Researcher: The target is a 4-oxalocrotonate tautomerase-like protein from Burkholderiaceae: MFSDIAAGRHFMGGKRIATNQIFVHGHIRAGRSPEQKARLLADIVQSLQRITGLEKRFLWVYISELPPANMIEYGQVLPHPGAEQEWFDALTEVDRAYLLQLKGD

The starting binder is a nanobody, numbered sequentially: QVQLQESGGGLVQAGGSLRLSCAASGNIDSNWIFGWYRQAPGKEREFVAGIYSRYTLYADSVKGRFTISRDNAKNTVYLQMNSLKPEDTAVYYCAAKALFSLLIYWGQGTQVTVSS

Modelled complex:
Amino acid sequence: MFSDIAAGRHFMGGKRIATNQIFVHGHIRAGRSPEQKARLLADIVQSLQRITGLEKRFLWVYISELPPANMIEYGQVLPHPGAEQEWFDALTEVDRAYLLQLKGD
Amino acid sequence: QVQLQESGGGLVQAGGSLRLSCAASGNIDSNWIFGWYRQAPGKEREFVAGIYSRYTLYADSVKGRFTISRDNAKNTVYLQMNSLKPEDTAVYYCAAKALFSLLIYWGQGTQVTVSS
């Protein structure tokens, strides 16, 4: 099953999204606390409301957690929470420079 | 959610100095990357400096003249600008992102004008 984060469309389960609704599905590293995840969901909803002007009842936000070992970003397998400094230290100079320019979208 | 507020811009003569500050509020920790960008009239926004942990990066046009630093206790990032030139005239923007996030937060910008 393929999923992406985009306004207005989700393919999980083959279900068509009706007009005037936004469906967002994101993947995040496992290891965050329940409080951190709740804050993330609230922030996404607030941002979507600001951008779209839609009421919350039209916003559908899902997050899926993956083990960091199952995720690659910037060409590198992700670190466990707390090992981010060591991960950054291990990057090549070219990759560190890319990240320091806030590349990523 | 994160908000960024720049300050310290203004008018300065060539050769002078300014220090920009970027106060960050919200849920930010040591695993955030901060940077400074600038945009002159009619030009695209360009990278100036970035910082994460002990690592810094500078655009070639500002190396040796500008210094980025971060005070984690105050959640504030600074850009010390020395030996300013008229070509440094631009709106300067603070930017930040968490290390593994696609979302970049931007400040509103602060004007720096360098007169000859």
């Amino acid at each position: 099953m393929f999923s992406d984060i985009a306004a207005g469309r989700h393919f999980m389960g083959g279900k068509r999204i009706a007009t005037n609704q936004i469906f967002v599905h994101g993947h995040i590293r496992a290891g965050r606390s329940p409080e951190q995840k709740a804050r993330l969901l609230a922030d996404i909803v607030q941002s979507l409301q600001r951008i779209t002007g839609l009421e919350k009842r039209f916003l559908w936000v899902y997050i899926s957690e993956l083990p960091p070992a199952n995720m690659i970003e910037y060409g590198q397998v992700l670190p466990h929470p707390g090992a981010e400094q060591e991960w950054f230290d291990a990057l090549t100079e070219v990759d560190r420079a890319y990240l320091l320019q806030l590349k990523g979208d | 959610q994160v908000q960024l507020q720049e300050s310290g811009g203004g008018l300065v003569q060539a050769g002078g100095s300014l220090r920009l500050s970027c106060a960050a509020s919200g849920n930010i920790d040591s695993n955030w990357i901060f940077g400074w960008y600038r945009q002159a009239p009619g030009k695209e926004r360009e990278f100036v400096a970035g910082i994460y942990s002990r690592y810094t990066l500078y655009a070639d046009s500002v190396k040796g003249r500008f210094t980025i630093s971060r005070d984690n206790a105050k959640n504030t990032v600074y850009l010390q600008m020395n030996s300013l030139k008229p070509e440094d005239t631009a709106v300067y923007y603070c930017a930040a992102k968490a290390l593994f996030s696609l979302l970049i937060y931007w400040g509103q910008g602060t004007q720096v004008t360098v007169s000859s």

Where does it sit?

Modeller: Mainly on the target's C-terminal helices and tail. CDR2 meets target Phe88, Asp89 and Leu100, while CDR3 reaches target Leu78, Pro79 and Trp87. Every structure and binding effect here is computed, not measured.

Researcher: The first round is S101G/L102S. In CDR3, Ser101 grazes target Tyr74, and Leu102 grazes target Gly104 and Asp105. Does the binder become less sticky?

Modeller: No, it is predicted to be about equally sticky. Both replacements still only skim the target, so probably little is at stake.

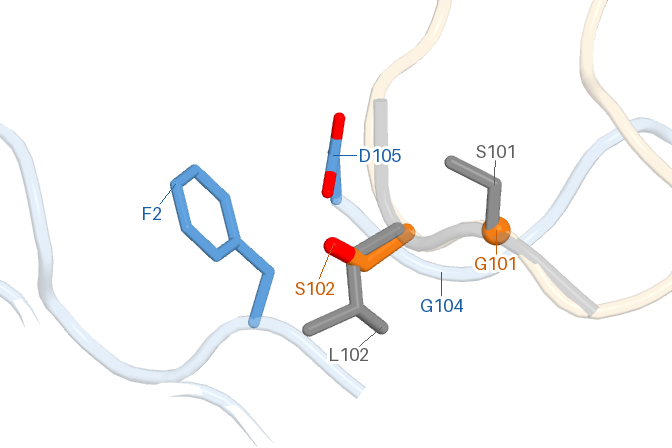
S101G/L102S near target Phe2, Gly104 and Asp105, with old side chains gray, new ones orange and target residues blue. Here and below, any dashes link polar atoms that lie close in one sampled model; the text counts only contacts that most of the models share.

Researcher: L103G removes a CDR3 side chain with no steady target contact. How does it rank against the best design so far?

Modeller: They look equivalent in predicted binding. Glycine makes no steady contact either, though binder Phe100 picks up target Glu84. The leucine seems dispensable.

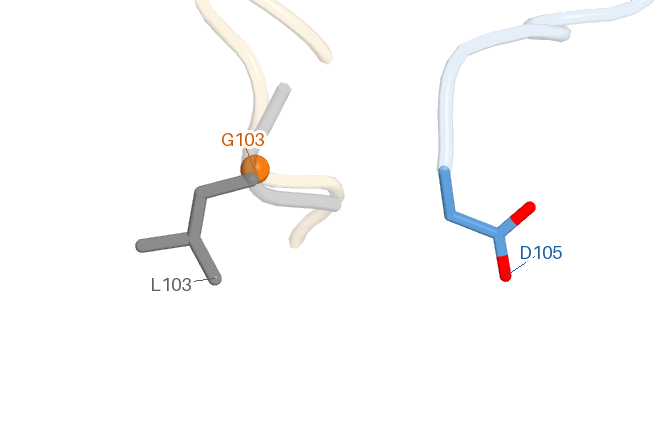
L103G near target Asp105.

Researcher: A95Y enlarges a CDR3 alanine that brushes target Leu102. Which version binds more tightly?

Modeller: Neither, by prediction. Tyrosine hydrogen-bonds to the backbone of target Leu100 and rests on target Leu102, but binder Ile33 loses that leucine, perhaps cancelling the benefit.

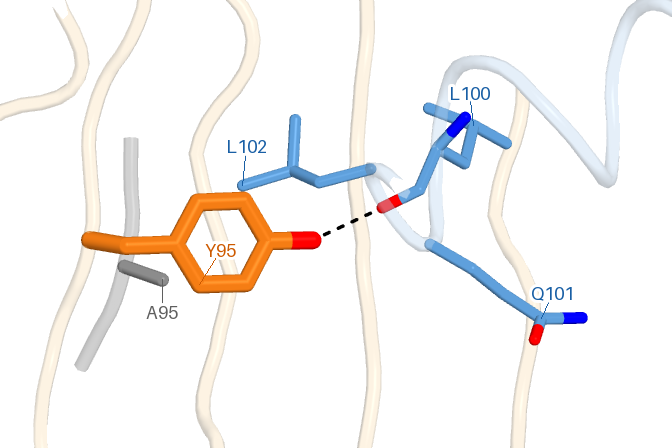
A95Y beside target Leu100, Gln101 and Leu102.

Researcher: I51N makes a CDR2 residue polar where it grazes target Leu100. Gain, loss or neutral?

Modeller: Neutral, as modelled. Asparagine keeps the same faint contact, which suggests a peripheral position.

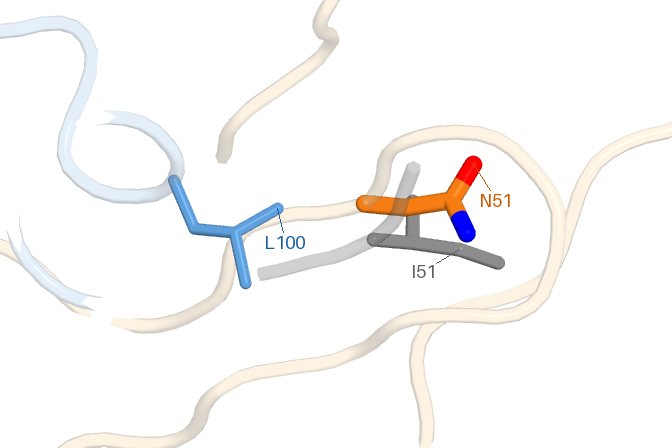
I51N near target Leu100.

Researcher: Next is Y55R/A96V/F100M. CDR2's Tyr55 lies against target Phe88, Asp89, Arg96 and Leu100, hydrogen-bonding to Asp89. In CDR3, Ala96 brushes target Leu102, and Phe100 contacts target Arg29, Glu73, Leu78, Pro79 and Trp87. Is the variant less sticky?

Modeller: Yes, it is predicted to be less sticky, and its placement is too uncertain to read contacts from. Losing two well-embedded rings may be responsible, but the mutations can't be separated.

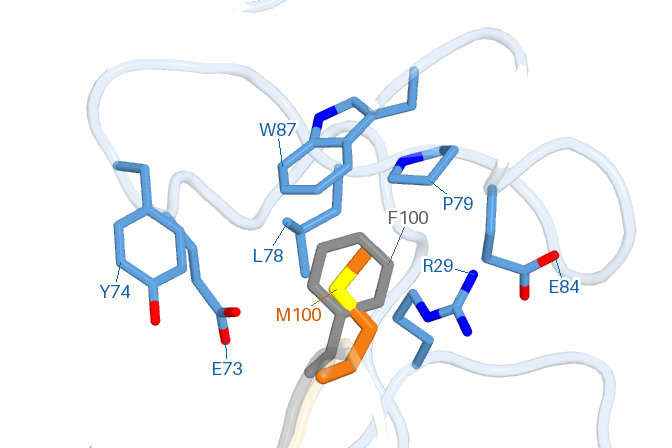
F100M among target Arg29, Leu78, Pro79 and Trp87.

Researcher: Y52L/R54N/F100W changes that same Phe100, plus CDR2's Tyr52, which rests on target Phe88, and Arg54, which forms a salt bridge with target Asp89. Which ranks stronger?

Modeller: The starting design has the stronger predicted binding. Leucine keeps target Phe88, asparagine loses the salt bridge, and tryptophan adds target Glu84 while binder Leu99 loses it. The bulkier ring may disturb its neighbour, though any of the three could be responsible.

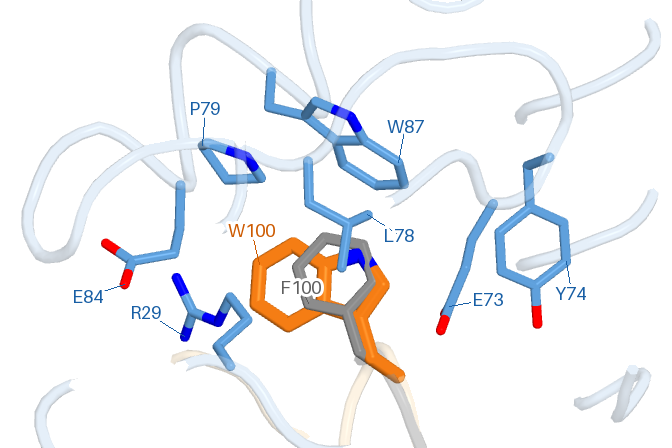
F100W among target Leu78, Pro79, Glu84 and Trp87.

Researcher: I104V shortens a CDR3 residue that skims target Leu102. Which binds more tightly?

Modeller: The predictions look equivalent. Valine grazes target Leu102 and Gly104, so the missing carbon probably contributes little. The starting design still stands.

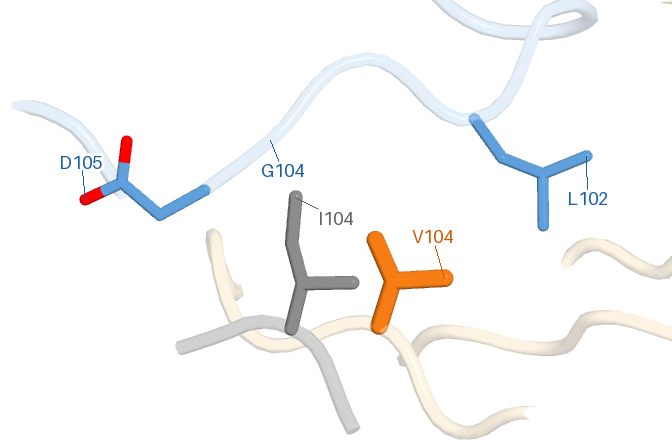
I104V near target Leu102, Gly104 and Asp105.

Researcher: A95K returns to the binder alanine brushing target Leu102. Gain, loss or neutral?

Modeller: A predicted gain, and it becomes the best design so far. Lysine lies along target Leu102 and hydrogen-bonds to the backbones of that residue and Gly104. Binder Ile104 also settles against target Gly104. Tyrosine bonded elsewhere without helping, so a flexible, positive side chain may better suit the tail's carbonyl oxygens.

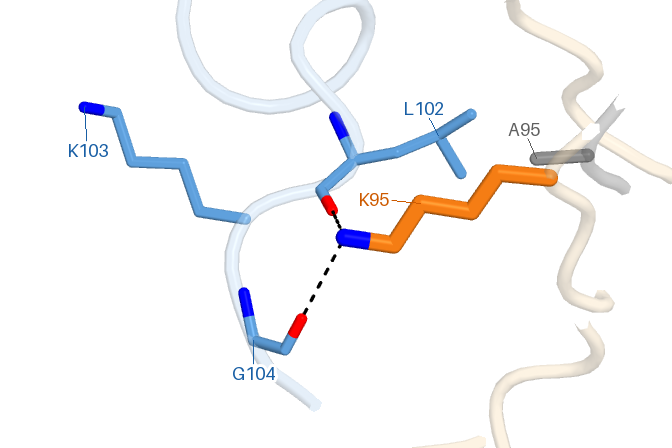
A95K beside target Leu102, Lys103 and Gly104.

Researcher: Now A96K/F100L/S101G, all in CDR3. Ala96 grazes target Leu102, Phe100 contacts target Arg29, Leu78, Pro79, Glu84 and Trp87, and Ser101 has no steady partner. Does the binder become less sticky?

Modeller: No, it is predicted to become stickier, and all three are carried forward. Lys96 still only grazes the target, Leu100 keeps the ring's partners except Glu84, and Gly101's backbone hydrogen-bonds to target Glu73. Binder Asn31 loses its hydrogen bond to target Glu84. The loop may fit more comfortably, but this round credits no single mutation.

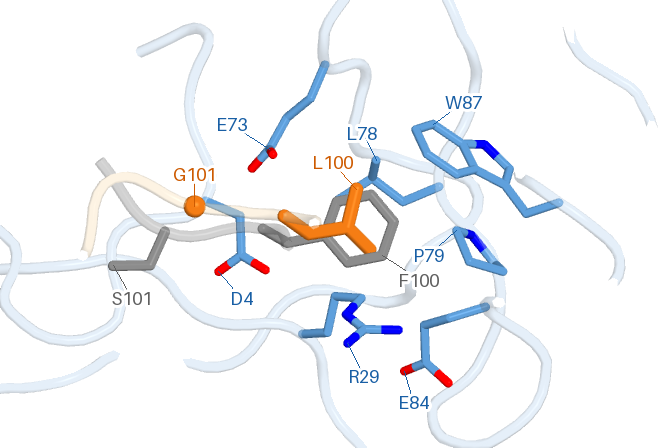
F100L/S101G near target Glu73, Leu78, Pro79 and Trp87.

Researcher: R54S/L102I changes the binder arginine paired with target Asp89 and the binder leucine now brushing target Ile5. Which ranks stronger?

Modeller: Neither, in the predictions. Serine has no steady contact, isoleucine skims the target's N-terminus, and binder Asn31 regains its bond to target Glu84. The salt bridge appears expendable, perhaps because water competes for those charges.

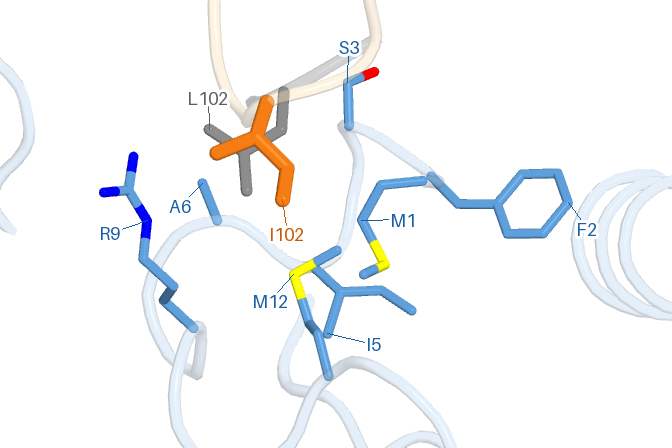
L102I near target Met1, Ser3 and Ala6.

Researcher: L99S replaces the CDR3 leucine nestled against target Glu84, Trp87 and Phe88. Which binds more tightly?

Modeller: The best design so far is predicted to bind more tightly. Serine makes only glancing contacts, and binder Leu100 loses target Arg29. A small polar group probably leaves the aromatic patch poorly covered.

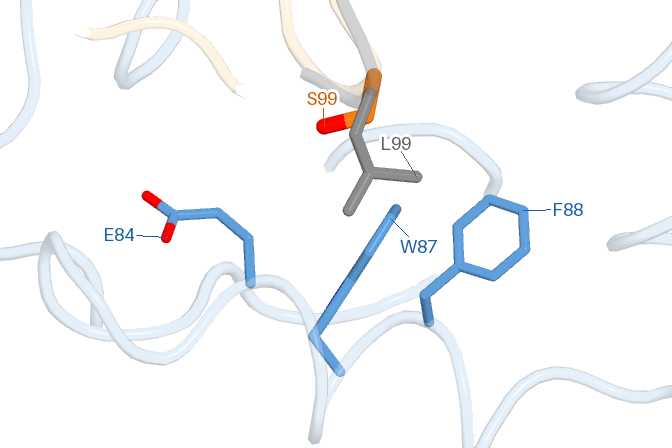
L99S against target Glu84, Trp87 and Phe88.

Researcher: In S30I/L103G, CDR1's Ser30 has no steady contact, and CDR3's Leu103 grazes target Ala7. Gain, loss or neutral?

Modeller: A predicted gain, so both are kept. Neither new residue holds the target, but binder Asp29 gains target Gln36, and binder Leu100 trades target Arg29 for Glu73. The effect may be indirect, through loop shape. L103G alone was neutral on an earlier design, which doesn't settle the credit here.

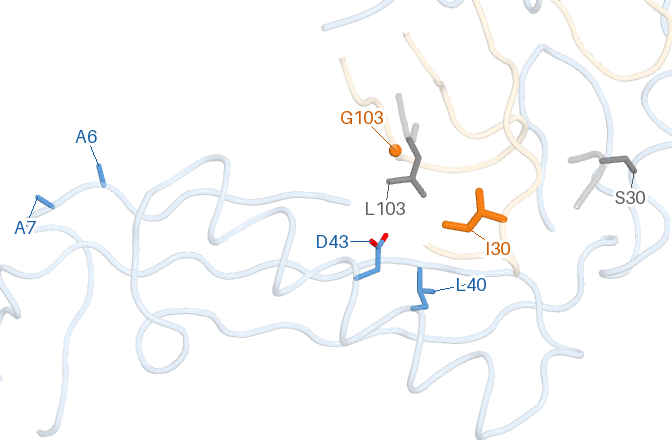
S30I/L103G with target Ala6, Ala7, Leu40 and Asp43.

Researcher: R54H changes the CDR2 arginine, which by now only brushes target Asp89. Is the variant less sticky?

Modeller: No, predicted stickiness is about the same. Histidine skims target Gln85 and Asp89, and binder Leu100 loses target Glu73. Position 54 again seems tolerant.

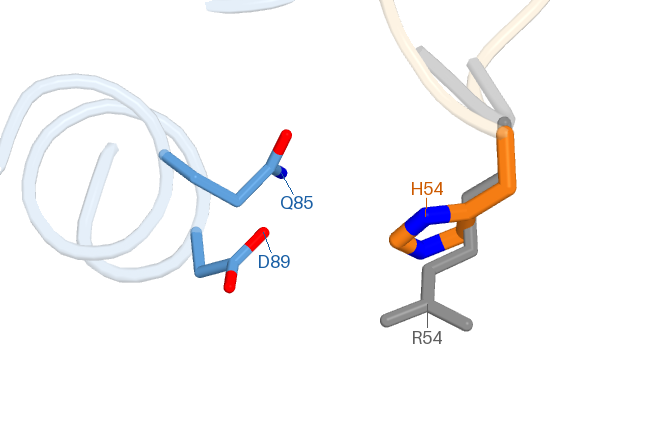
R54H near target Gln85 and Asp89.

Researcher: Y52N/Y105L replaces two binder tyrosines: Tyr52 on target Phe88, and CDR3's Tyr105, hydrogen-bonded to target Ser47. Which ranks stronger?

Modeller: The best design so far, by a large predicted margin. Asparagine touches target Phe88 and Leu100, but leucine has no steady partner. Binder Ile30 gains target Glu84 and Gln85, while binder Asp29 loses target Gln36 and its salt bridge to target Arg39. That suggests a shifted CDR1, and either mutation could be the cause.

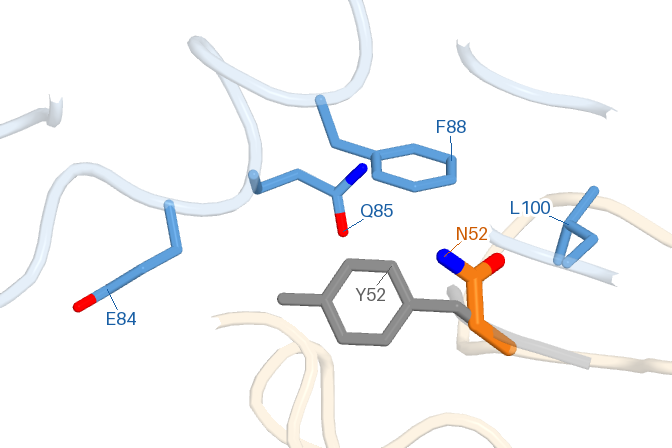
Y52N near target Glu84, Gln85, Phe88 and Leu100.

Researcher: Consider Y52F/K96A/L100F. Binder Tyr52 rests on target Phe88, Lys96 grazes target Leu102, and Leu100 contacts target Glu73, Leu78, Pro79 and Trp87. Which binds more tightly?

Modeller: The best design so far is predicted to bind far more tightly. Phe52 and Ala96 keep their predecessors' contacts, and Phe100 adds target Arg29 and Glu84. Binder Asp29, however, loses target Gln36 and Arg39. The contacts at the mutated positions don't explain the drop.

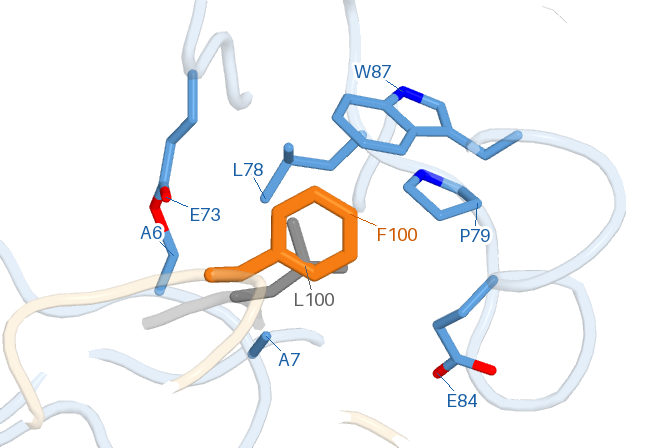
L100F among target Glu73, Leu78, Pro79, Glu84 and Trp87.

Researcher: Y52F/L100F changes the same binder residues facing target Phe88 and Trp87, leaving Lys96 in place. Gain, loss or neutral?

Modeller: Neutral, as computed. Both phenylalanines keep the existing contacts, and Phe100 adds target Arg29. This variant differs from the previous one only at position 96, which ties that large loss to K96A in this background. Since the lysine hardly meets the target, it may act through loop shape or charge.

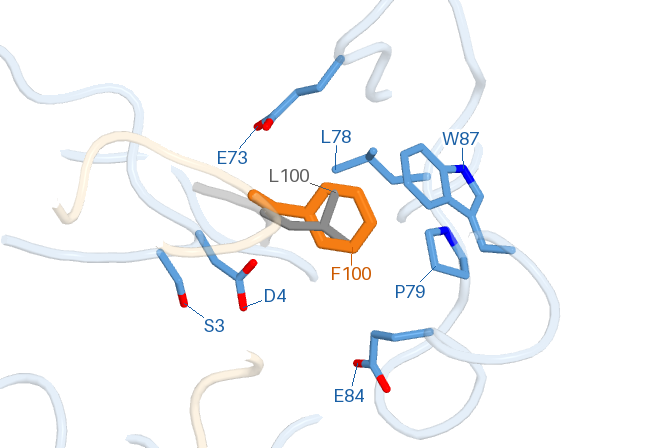
L100F among target Glu73, Leu78, Pro79 and Trp87.

Researcher: L57I alters a CDR2 leucine lying on target Ala97, Leu100 and Gln101. Does the binder become less sticky?

Modeller: No, it is expected to be about equally sticky. Isoleucine loses target Gln101, and binder Leu100 loses target Glu73, but the retained hydrophobic contacts probably suffice.

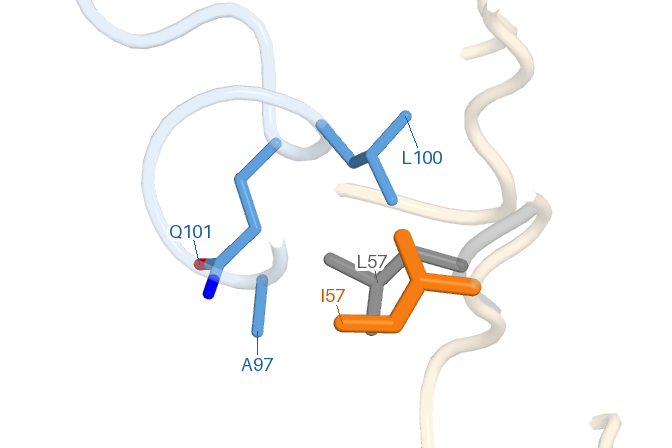
L57I against target Ala97, Leu100 and Gln101.

Researcher: Which design is best overall?

Modeller: The one carrying S30I/A95K/A96K/F100L/S101G/L103G. Its predicted binding is far better than the start's, with a confidently modelled interface.

Its sequence is: QVQLQESGGGLVQAGGSLRLSCAASGNIDINWIFGWYRQAPGKEREFVAGIYSRYTLYADSVKGRFTISRDNAKNTVYLQMNSLKPEDTAVYYCKKKALLGLGIYWGQGTQVTVSS

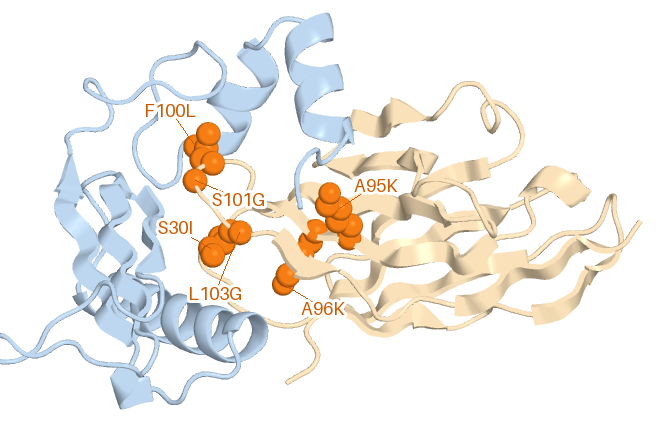
The whole final complex, with the target pale blue, the binder pale orange and the changed side chains as orange spheres.

Researcher: What does this target want from a binder?

Modeller: The predictions favor hydrophobic cover for its aromatic patch: binder Leu99 against target Trp87 and Phe88, and leucine or phenylalanine at binder position 100 against target Leu78, Pro79 and Trp87. They favor lysine at binder position 95, bonding to the target's tail, and at 96, despite its sparse contact.

The best design also has an aromatic ring at 52, tyrosines at 55 and 105, a backbone bond from Gly101, and Asp29 paired with target Arg39, though their individual worth is untested. Binder positions 51, 54 and 102 look tolerant, and 57 and 104 accept similar hydrophobic residues. Avoid serine at 99, alanine at 96 in the finished loop, and replacing several interface aromatics with dissimilar residues at once.